# Fitting a nanobody to a helical face of a DUF924 protein

A protein surface that mixes oily and charged side chains poses a chemical problem: a binder has to cover the nonpolar atoms without stranding the neighboring charges away from water or a partner. The site considered here, on a DUF924 domain-containing protein from Rickettsiales, was such a surface, built mostly from helices.

Target sequence: MIINEMKHYSKILDFWFKDKIKLNWFVKDLELDQKITTEFLGIYKNQLMNIGRDLKKIEDVKELLSLIILFDQFPRNMFRGKKESFDTDKEALRISRYLISNEFDDEVINNDYLLFLYMPFMHSENLKDQEMSVGLFKNVNKQSYEFAIKNRDIIERFGRFPQRNKALGRKSTGEENRFLKEFTLF

Starting nanobody (VHH): QVQLVESGGGVVQTGDSLMLSCTVSGHTYIPFLSGWFRQTPRKQREFVAAIKAIDDSLIYGNSVKGRFTVSRDNAKNMVYLRMNSLKPEDTAVYFCAVSDKNSKKAEEESKYKYWGQGTQVTVSS

Folding the sequences together gives this model.
Amino acid sequence: MIINEMKHYSKILDFWFKDKIKLNWFVKDLELDQKITTEFLGIYKNQLMNIGRDLKKIEDVKELLSLIILFDQFPRNMFRGKKESFDTDKEALRISRYLISNEFDDEVINNDYLLFLYMPFMHSENLKDQEMSVGLFKNVNKQSYEFAIKNRDIIERFGRFPQRNKALGRKSTGEENRFLKEFTLF
Amino acid sequence: QVQLVESGGGVVQTGDSLMLSCTVSGHTYIPFLSGWFRQTPRKQREFVAAIKAIDDSLIYGNSVKGRFTVSRDNAKNMVYLRMNSLKPEDTAVYFCAVSDKNSKKAEEESKYKYWGQGTQVTVSS
Repeated sequence: MIINEMKHYSKILDFWFKDKIKLNWFVKDLELDQKITTEFLGIYKNQLMNIGRDLKKIEDVKELLSLIILFDQFPRNMFRGKKESFDTDKEALRISRYLISNEFDDEVINNDYLLFLYMPFMHSENLKDQEMSVGLFKNVNKQSYEFAIKNRDIIERFGRFPQRNKALGRKSTGEENRFLKEFTLF
Repeated sequence: QVQLVESGGGVVQTGDSLMLSCTVSGHTYIPFLSGWFRQTPRKQREFVAAIKAIDDSLIYGNSVKGRFTVSRDNAKNMVYLRMNSLKPEDTAVYFCAVSDKNSKKAEEESKYKYWGQGTQVTVSS
């Protein structure tokens, strides 16, 4: 049904870009985590079945952006502290790379949309992706550019994000443990 | 602050091979486009080859396809142009150039923000 298809991605975008939701994008908020789980876990599980889909068949940039948010951002809220937070990062990155490779990101004038369109690059543990992230965020806003540089420096230093080690069951090195003590404010 | 310096130019014979190098300094991340252009007197600058960082795709001008290879060493911030089967028509000043923005139109010189000074390649009969 045409209405149901538009309802899914419009629901994601309308929710995530509400002014009151924006205030909590980058902070731990258990009430927001619960709300995202209640509203979107079912949609997430349904869309998991379509990972690897032919992106050329999706003509609407906003639909692609909604999938990025569903696979990159929402798992971080729904599965906070668990490995499932990161399970779909590669799919979100694949969609982001597709949009950028085809210059479809040029159609996006809203910098808040661009922030999340590019976010999968900032979340990658691959150094080349992190280098691209710095370049992508340079033109979004100053704060996200500074975060992009910090994340690239972490990957350059450790080859991974030490802050994910506990959730992923990875043993931290001594150097990573010292870094994590500095990171306790998050 | 971003500086590009080409090297490897010179005088060679028809049929020879030559490799040009371009050092990219002062850039804080990998450029989205890295490319080579060439210029002869009284002609517009001609696109030679480019590599796109986002997906590593390679683009070649029709006159050099199959003979030239562009590549990039990200760790060294170096861009290369390997030129095989050189012809007198390849005689030109060769420029490397980079861009801060991805583009499907990597052959258009207007897409490139930073340019080197150029290196002369002369192919004699």

However believable they seem, all the structures and binding effects below were computed, and none was measured. Residues are numbered sequentially along each chain rather than by an antibody scheme.

At the start, the binder's CDR1 loop lay across target E131, M132, V134, G135, L136 and K138. In CDR2, I54 rested against target R97, I100, S101 and F121, while D56 paired with target K128. CDR3 reached the target stretch from I100 to E103. Each mutant was built from the best design so far, called the working design, and compared with it.

## Contacts around the three loops

The CDR3 swap N102L made predicted affinity fall sharply. The binder's asparagine had hydrogen-bonded to the backbone of target I100, and with leucine no reliable binding arrangement emerged. A hydrocarbon side chain cannot make that bond, which suggested that this spot needed a polar group.

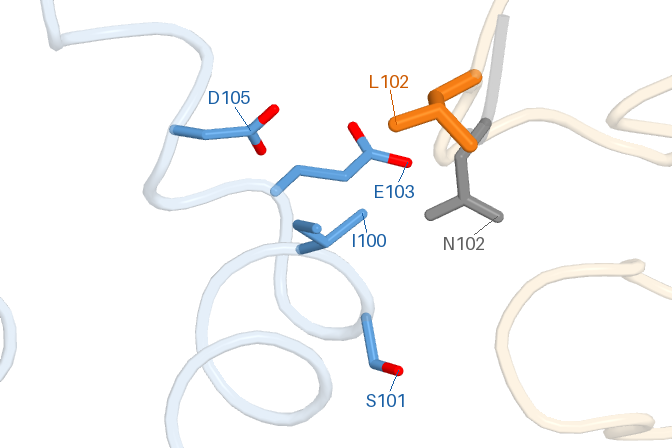
Binder swap N102L is shown with the old side chain in gray, the new one in orange, and target I100, S101, E103 and D105 in blue. Throughout, dashed lines are the polar contacts of just the one model drawn; the discussion ignores those that don't recur across predictions.

With I30A in CDR1, predicted affinity fell. Alanine still touched target E131 and added a backbone hydrogen bond to it, but binder A53 lost its backbone bond to target K128. The smaller residue may have supported the loop's shape less well.

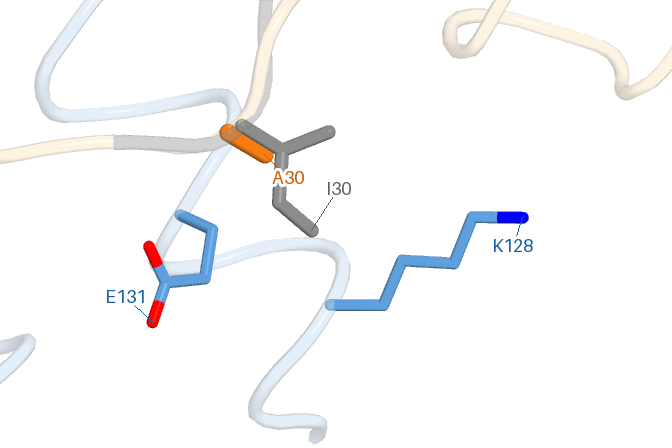
Binder swap I30A appears beside target K128 and E131.

K52L in CDR2 left predicted affinity about the same and was not kept. Neither lysine nor leucine made lasting contact with the target, which probably explained the tolerance. Elsewhere, binder K104 traded packing against target E103 for a hydrogen bond to target N102.

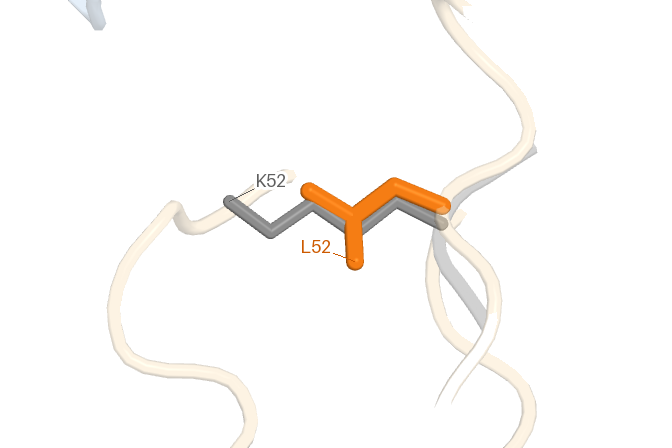
Binder swap K52L has no target residue near enough to draw.

Further along CDR2, D55R caused a steep fall in predicted affinity. The aspartate had only grazed target S101, yet the mutant could not be placed with confidence. Target R97 lay nearby, so a long, positive arginine may have brought repulsion or crowding.

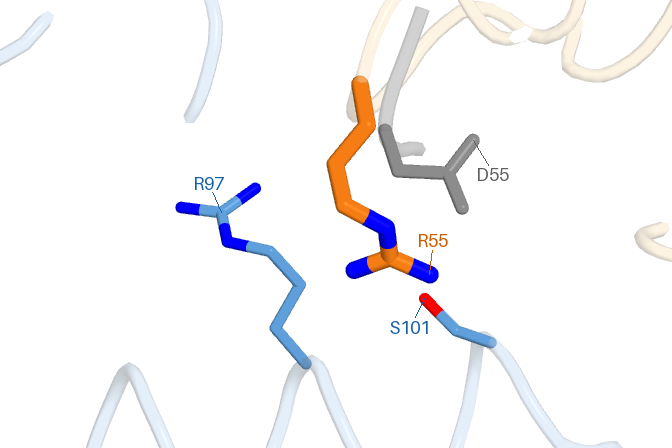
The D55R mutant is laid onto the earlier design's pose, with target R97 and S101.

## CDR1 and the helix around target M132

After F32M, predicted affinity fell far below that of the working design. The binder's phenyl ring had covered target M132, G135 and L136, whereas methionine gave no dependable complex. Glycine leaves a shallow hollow on a helix, which a flat, rigid ring plausibly filled better than a flexible chain.

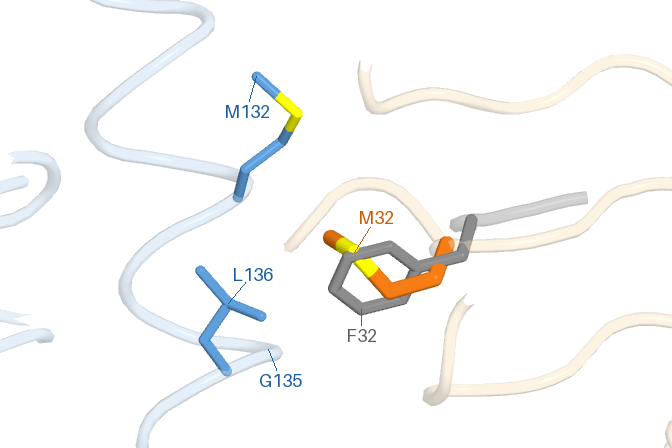
Binder swap F32M is shown against target M132, G135 and L136.

With I30P, predicted affinity rose, and this mutant became the working design. Proline kept the packing against target E131, and binder framework residue N74 gained a hydrogen bond to that glutamate. The bond from binder A53 to target K128 disappeared, as it had with I30A, so that loss alone could hardly explain alanine's result. Proline restricts the backbone and may have steadied the loop as alanine could not.

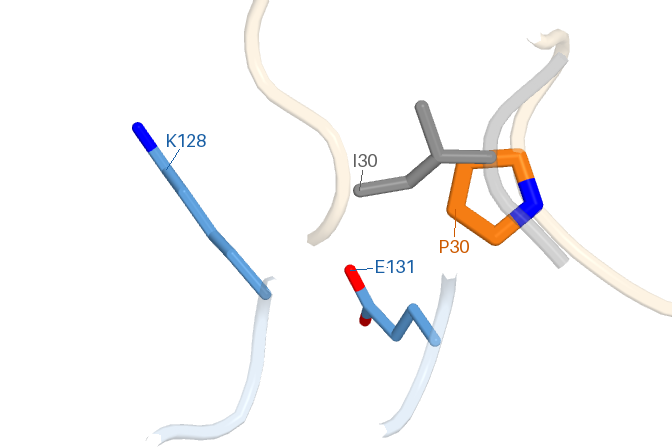
Binder swap I30P appears with target K128 and E131.

Combining P30S with F32L sent predicted affinity sharply down. The binder's proline had met target E131 and its phenylalanine the patch around target G135, but the mutant had no trustworthy placement. Losing the aromatic ring was a reasonable suspect given F32M, although the two swaps could not be separated.

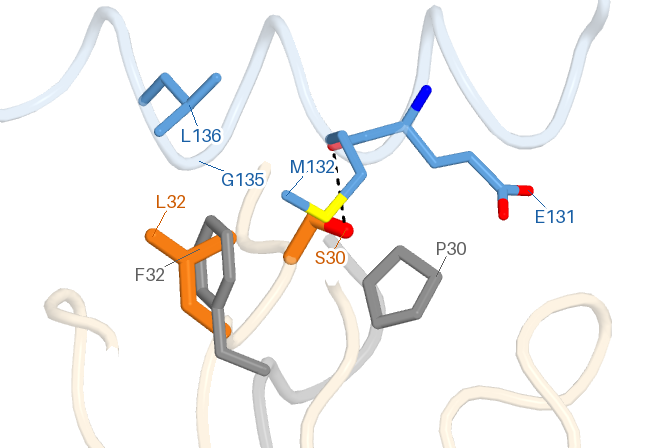
Binder swaps P30S and F32L are drawn with target E131, M132, G135 and L136.

The pair P30I and P31F produced a large fall in predicted affinity. The restored isoleucine touched target K128, E131 and M132, while F31 found no stable contact where proline had brushed M132. Some contacts were gained, including a hydrogen bond from binder Y29 to target K138, but binder D55 and N74 lost theirs to target S101 and E131, respectively. Removing both prolines may have loosened the loop.

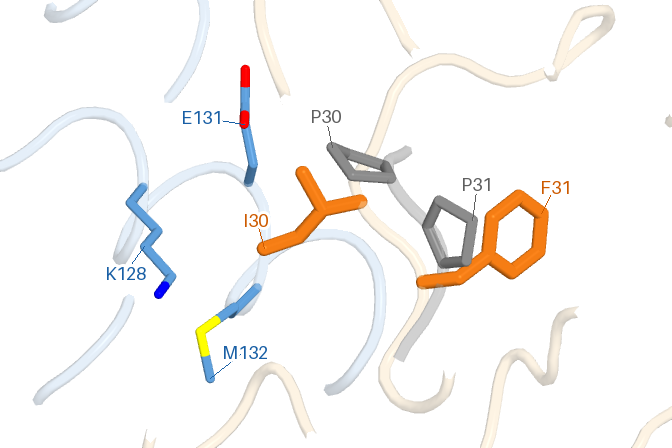
Binder swaps P30I and P31F appear near target K128, E131 and M132.

Y29Q lowered predicted affinity greatly. The binder's tyrosine had lain along target V134, G135 and K138, and glutamine left the complex uncertain. An amide can form hydrogen bonds, but it probably could not replace the ring's broad packing surface.

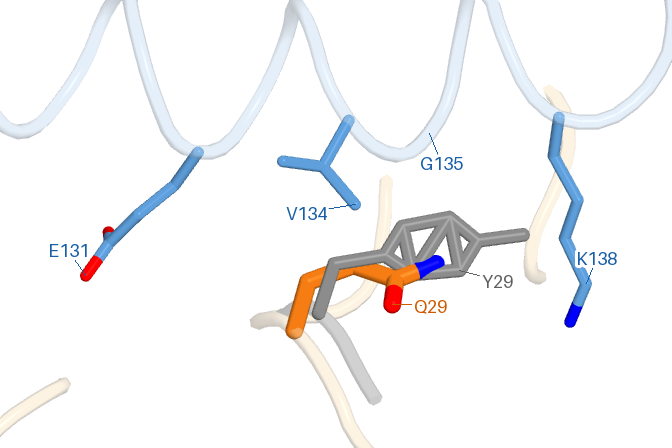
Binder swap Y29Q is shown with target E131, V134, G135 and K138.

When P30H was joined by K105A in CDR3, predicted affinity fell steeply. Binder P30 had rested on target E131, while K105 had only skimmed target E103. No convincing complex remained to inspect, and neither swap could be blamed alone.

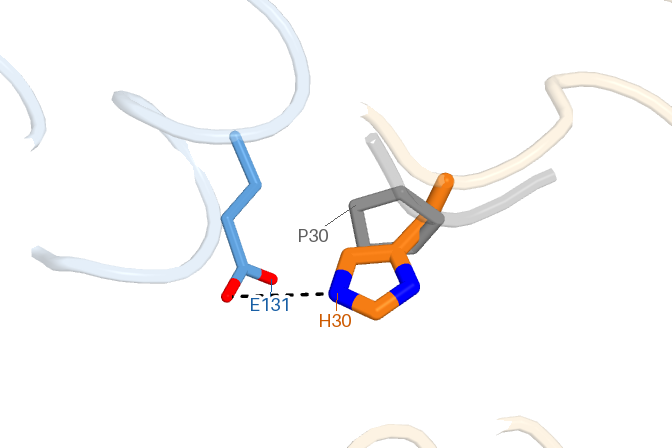
Binder swap P30H is drawn beside target E131.

## The polar borders of the site

D56Y in CDR2 raised predicted affinity and joined P30 in the working design. The salt bridge to target K128 gave way to packing against that lysine and a hydrogen bond to target D129. Binder P30 also gained contact with target M132, and binder I54 with target M132 and L136, so the benefit may have come partly from closer nonpolar packing nearby.

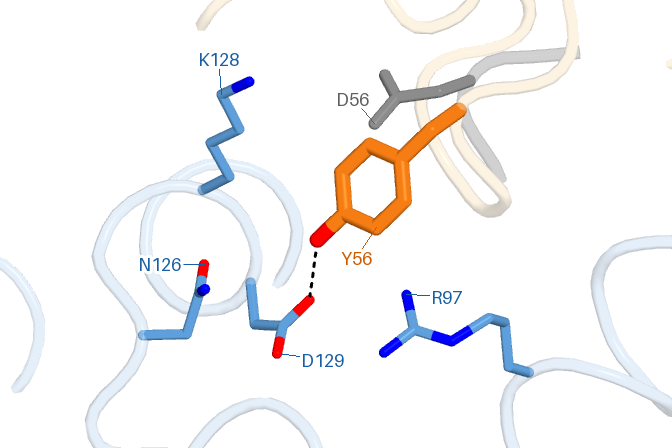
Binder swap D56Y appears among target R97, N126, K128 and D129.

In CDR3, K104W made predicted affinity fall a long way. The binder's lysine had lain against target N102 and E103, with a backbone hydrogen bond to E103, and the tryptophan mutant found no credible fit. A flexible, positive side chain presumably suited this acidic loop better than a bulky ring.

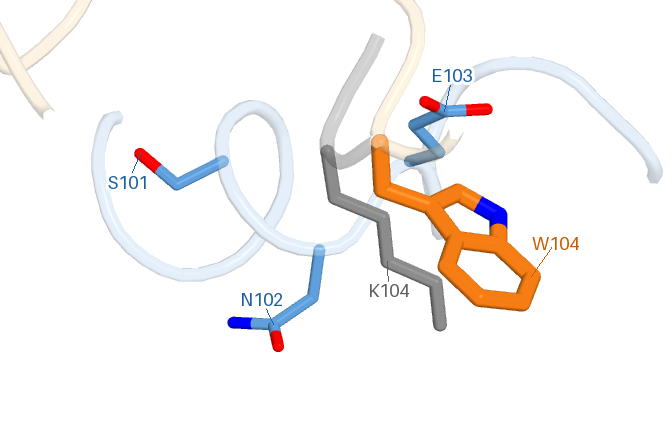
Binder swap K104W is shown with target S101, N102 and E103.

Y56F left predicted affinity essentially unchanged, so tyrosine stayed. Phenylalanine preserved the packing against target K128 but lost the hydrogen bond to target D129. The hydroxyl apparently added little, as often happens when water competes for an exposed bond.

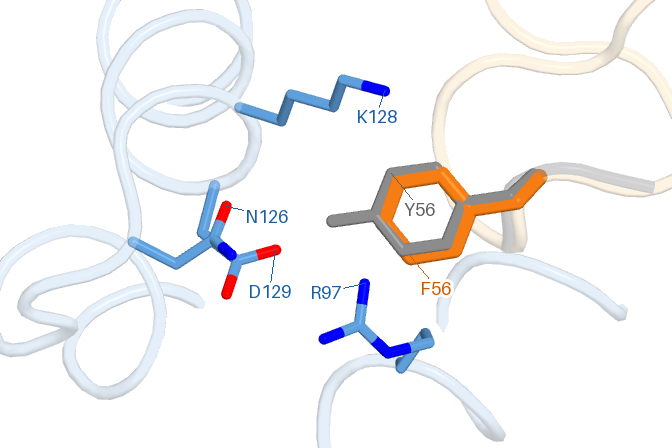
Binder swap Y56F is drawn with target R97, N126, K128 and D129.

With A53G and N102H together, predicted affinity rose, and both were carried forward. Binder H102 packed against target S101 and hydrogen-bonded to its backbone, replacing the asparagine's bond to target I100. Glycine retained only a trace of alanine's contact with target M132, which binder I54 also stopped packing against, while binder N74 gained packing against target E131. Histidine, unlike leucine, could still bond to the target backbone, but neither swap was tested alone to earn the credit.

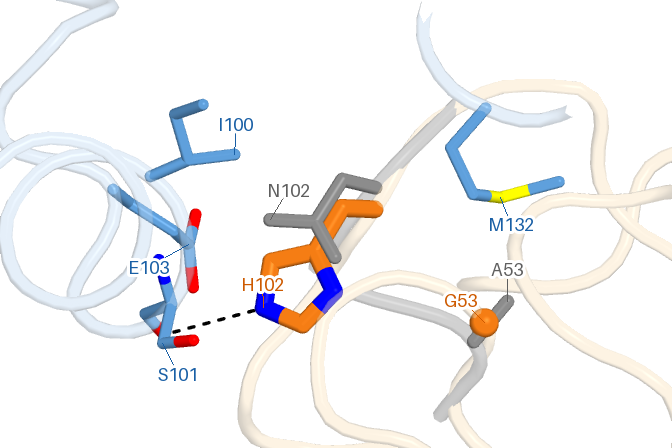
Binder swaps A53G and N102H appear with target I100, S101, E103 and M132.

## CDR1 and CDR2 near target M132 and K128

The swap P31G brought a large fall in predicted affinity. Both residues only brushed target M132, but contacts shifted around them. Binder P30, I54 and D55 lost packing against target M132, L136 and R97, respectively, while binder I54 and H102 gained other contacts. These exchanges did not clearly explain the size of the fall; flexible glycine may have undone a loop shape that proline held.

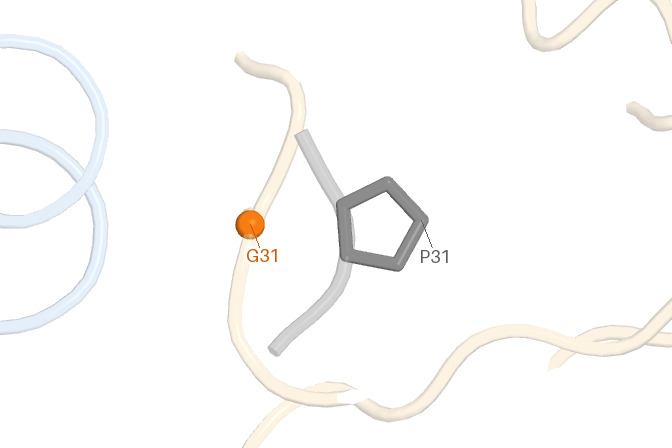
Binder swap P31G is shown with no target residue close enough to include.

The reversal Y56D kept predicted affinity about level, and the working design retained tyrosine. Aspartate restored the salt bridge to target K128 in place of ring packing and hydrogen bonds to target D129. Binder I54 regained packing with target M132 but lost it with S101, and binder N74 lost it with target E131. Tyrosine's earlier advantage may therefore have depended on the surrounding sequence, which now included G53 and H102.

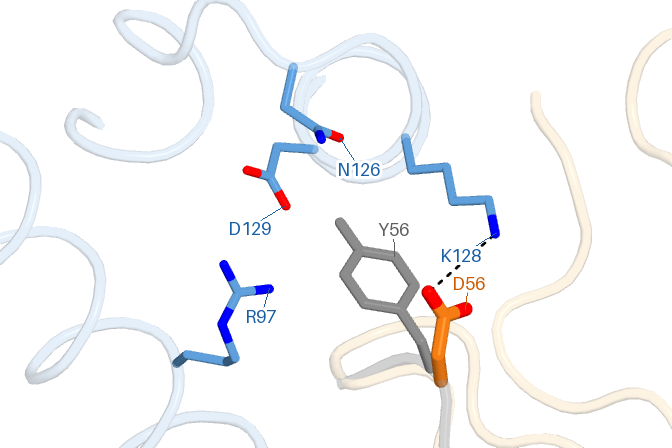
Binder swap Y56D appears beside target R97, N126, K128 and D129.

## The interface as a whole

The best design carried I30P, A53G, D56Y and N102H. Its predicted affinity stood far above that of the starting nanobody, and its interface was modelled with confidence.

Final sequence: QVQLVESGGGVVQTGDSLMLSCTVSGHTYPPFLSGWFRQTPRKQREFVAAIKGIDYSLIYGNSVKGRFTVSRDNAKNMVYLRMNSLKPEDTAVYFCAVSDKHSKKAEEESKYKYWGQGTQVTVSS

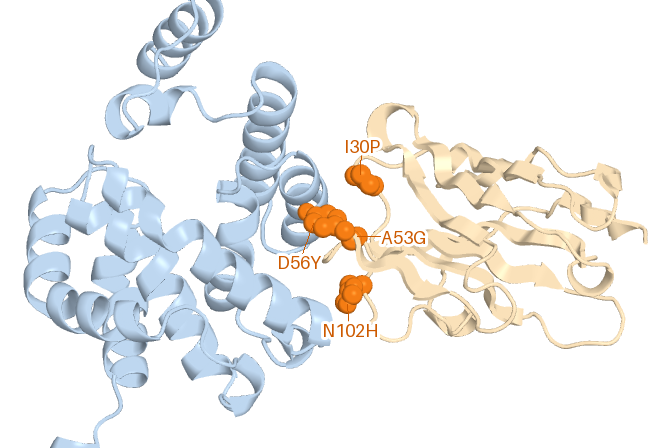
The whole final complex is shown with the target in pale blue, the binder in pale orange, and side chains that differ from the start as orange spheres.

The predictions favored a nonpolar center, with aromatic binder residues Y29 and F32 around target G135 and prolines at 30 and 31 that probably held the loop in shape. Binder I54, which was never varied, covered target I100, S101, F121 and L136.

At the borders, they favored a hydrogen-bonding side chain at binder position 102, with histidine preferred in the company of G53, and they favored keeping D55 near target R97 and K104 near target E103. Binder N74 bonded to target E131 and binder K101 formed a salt bridge with target D106, though neither position was tested. Binder position 56 was more permissive, with phenylalanine or aspartate matching tyrosine in later designs. The changes to avoid, on these predictions, were removing the CDR1 aromatic rings or prolines, or placing arginine at 55, leucine at 102 or tryptophan at 104.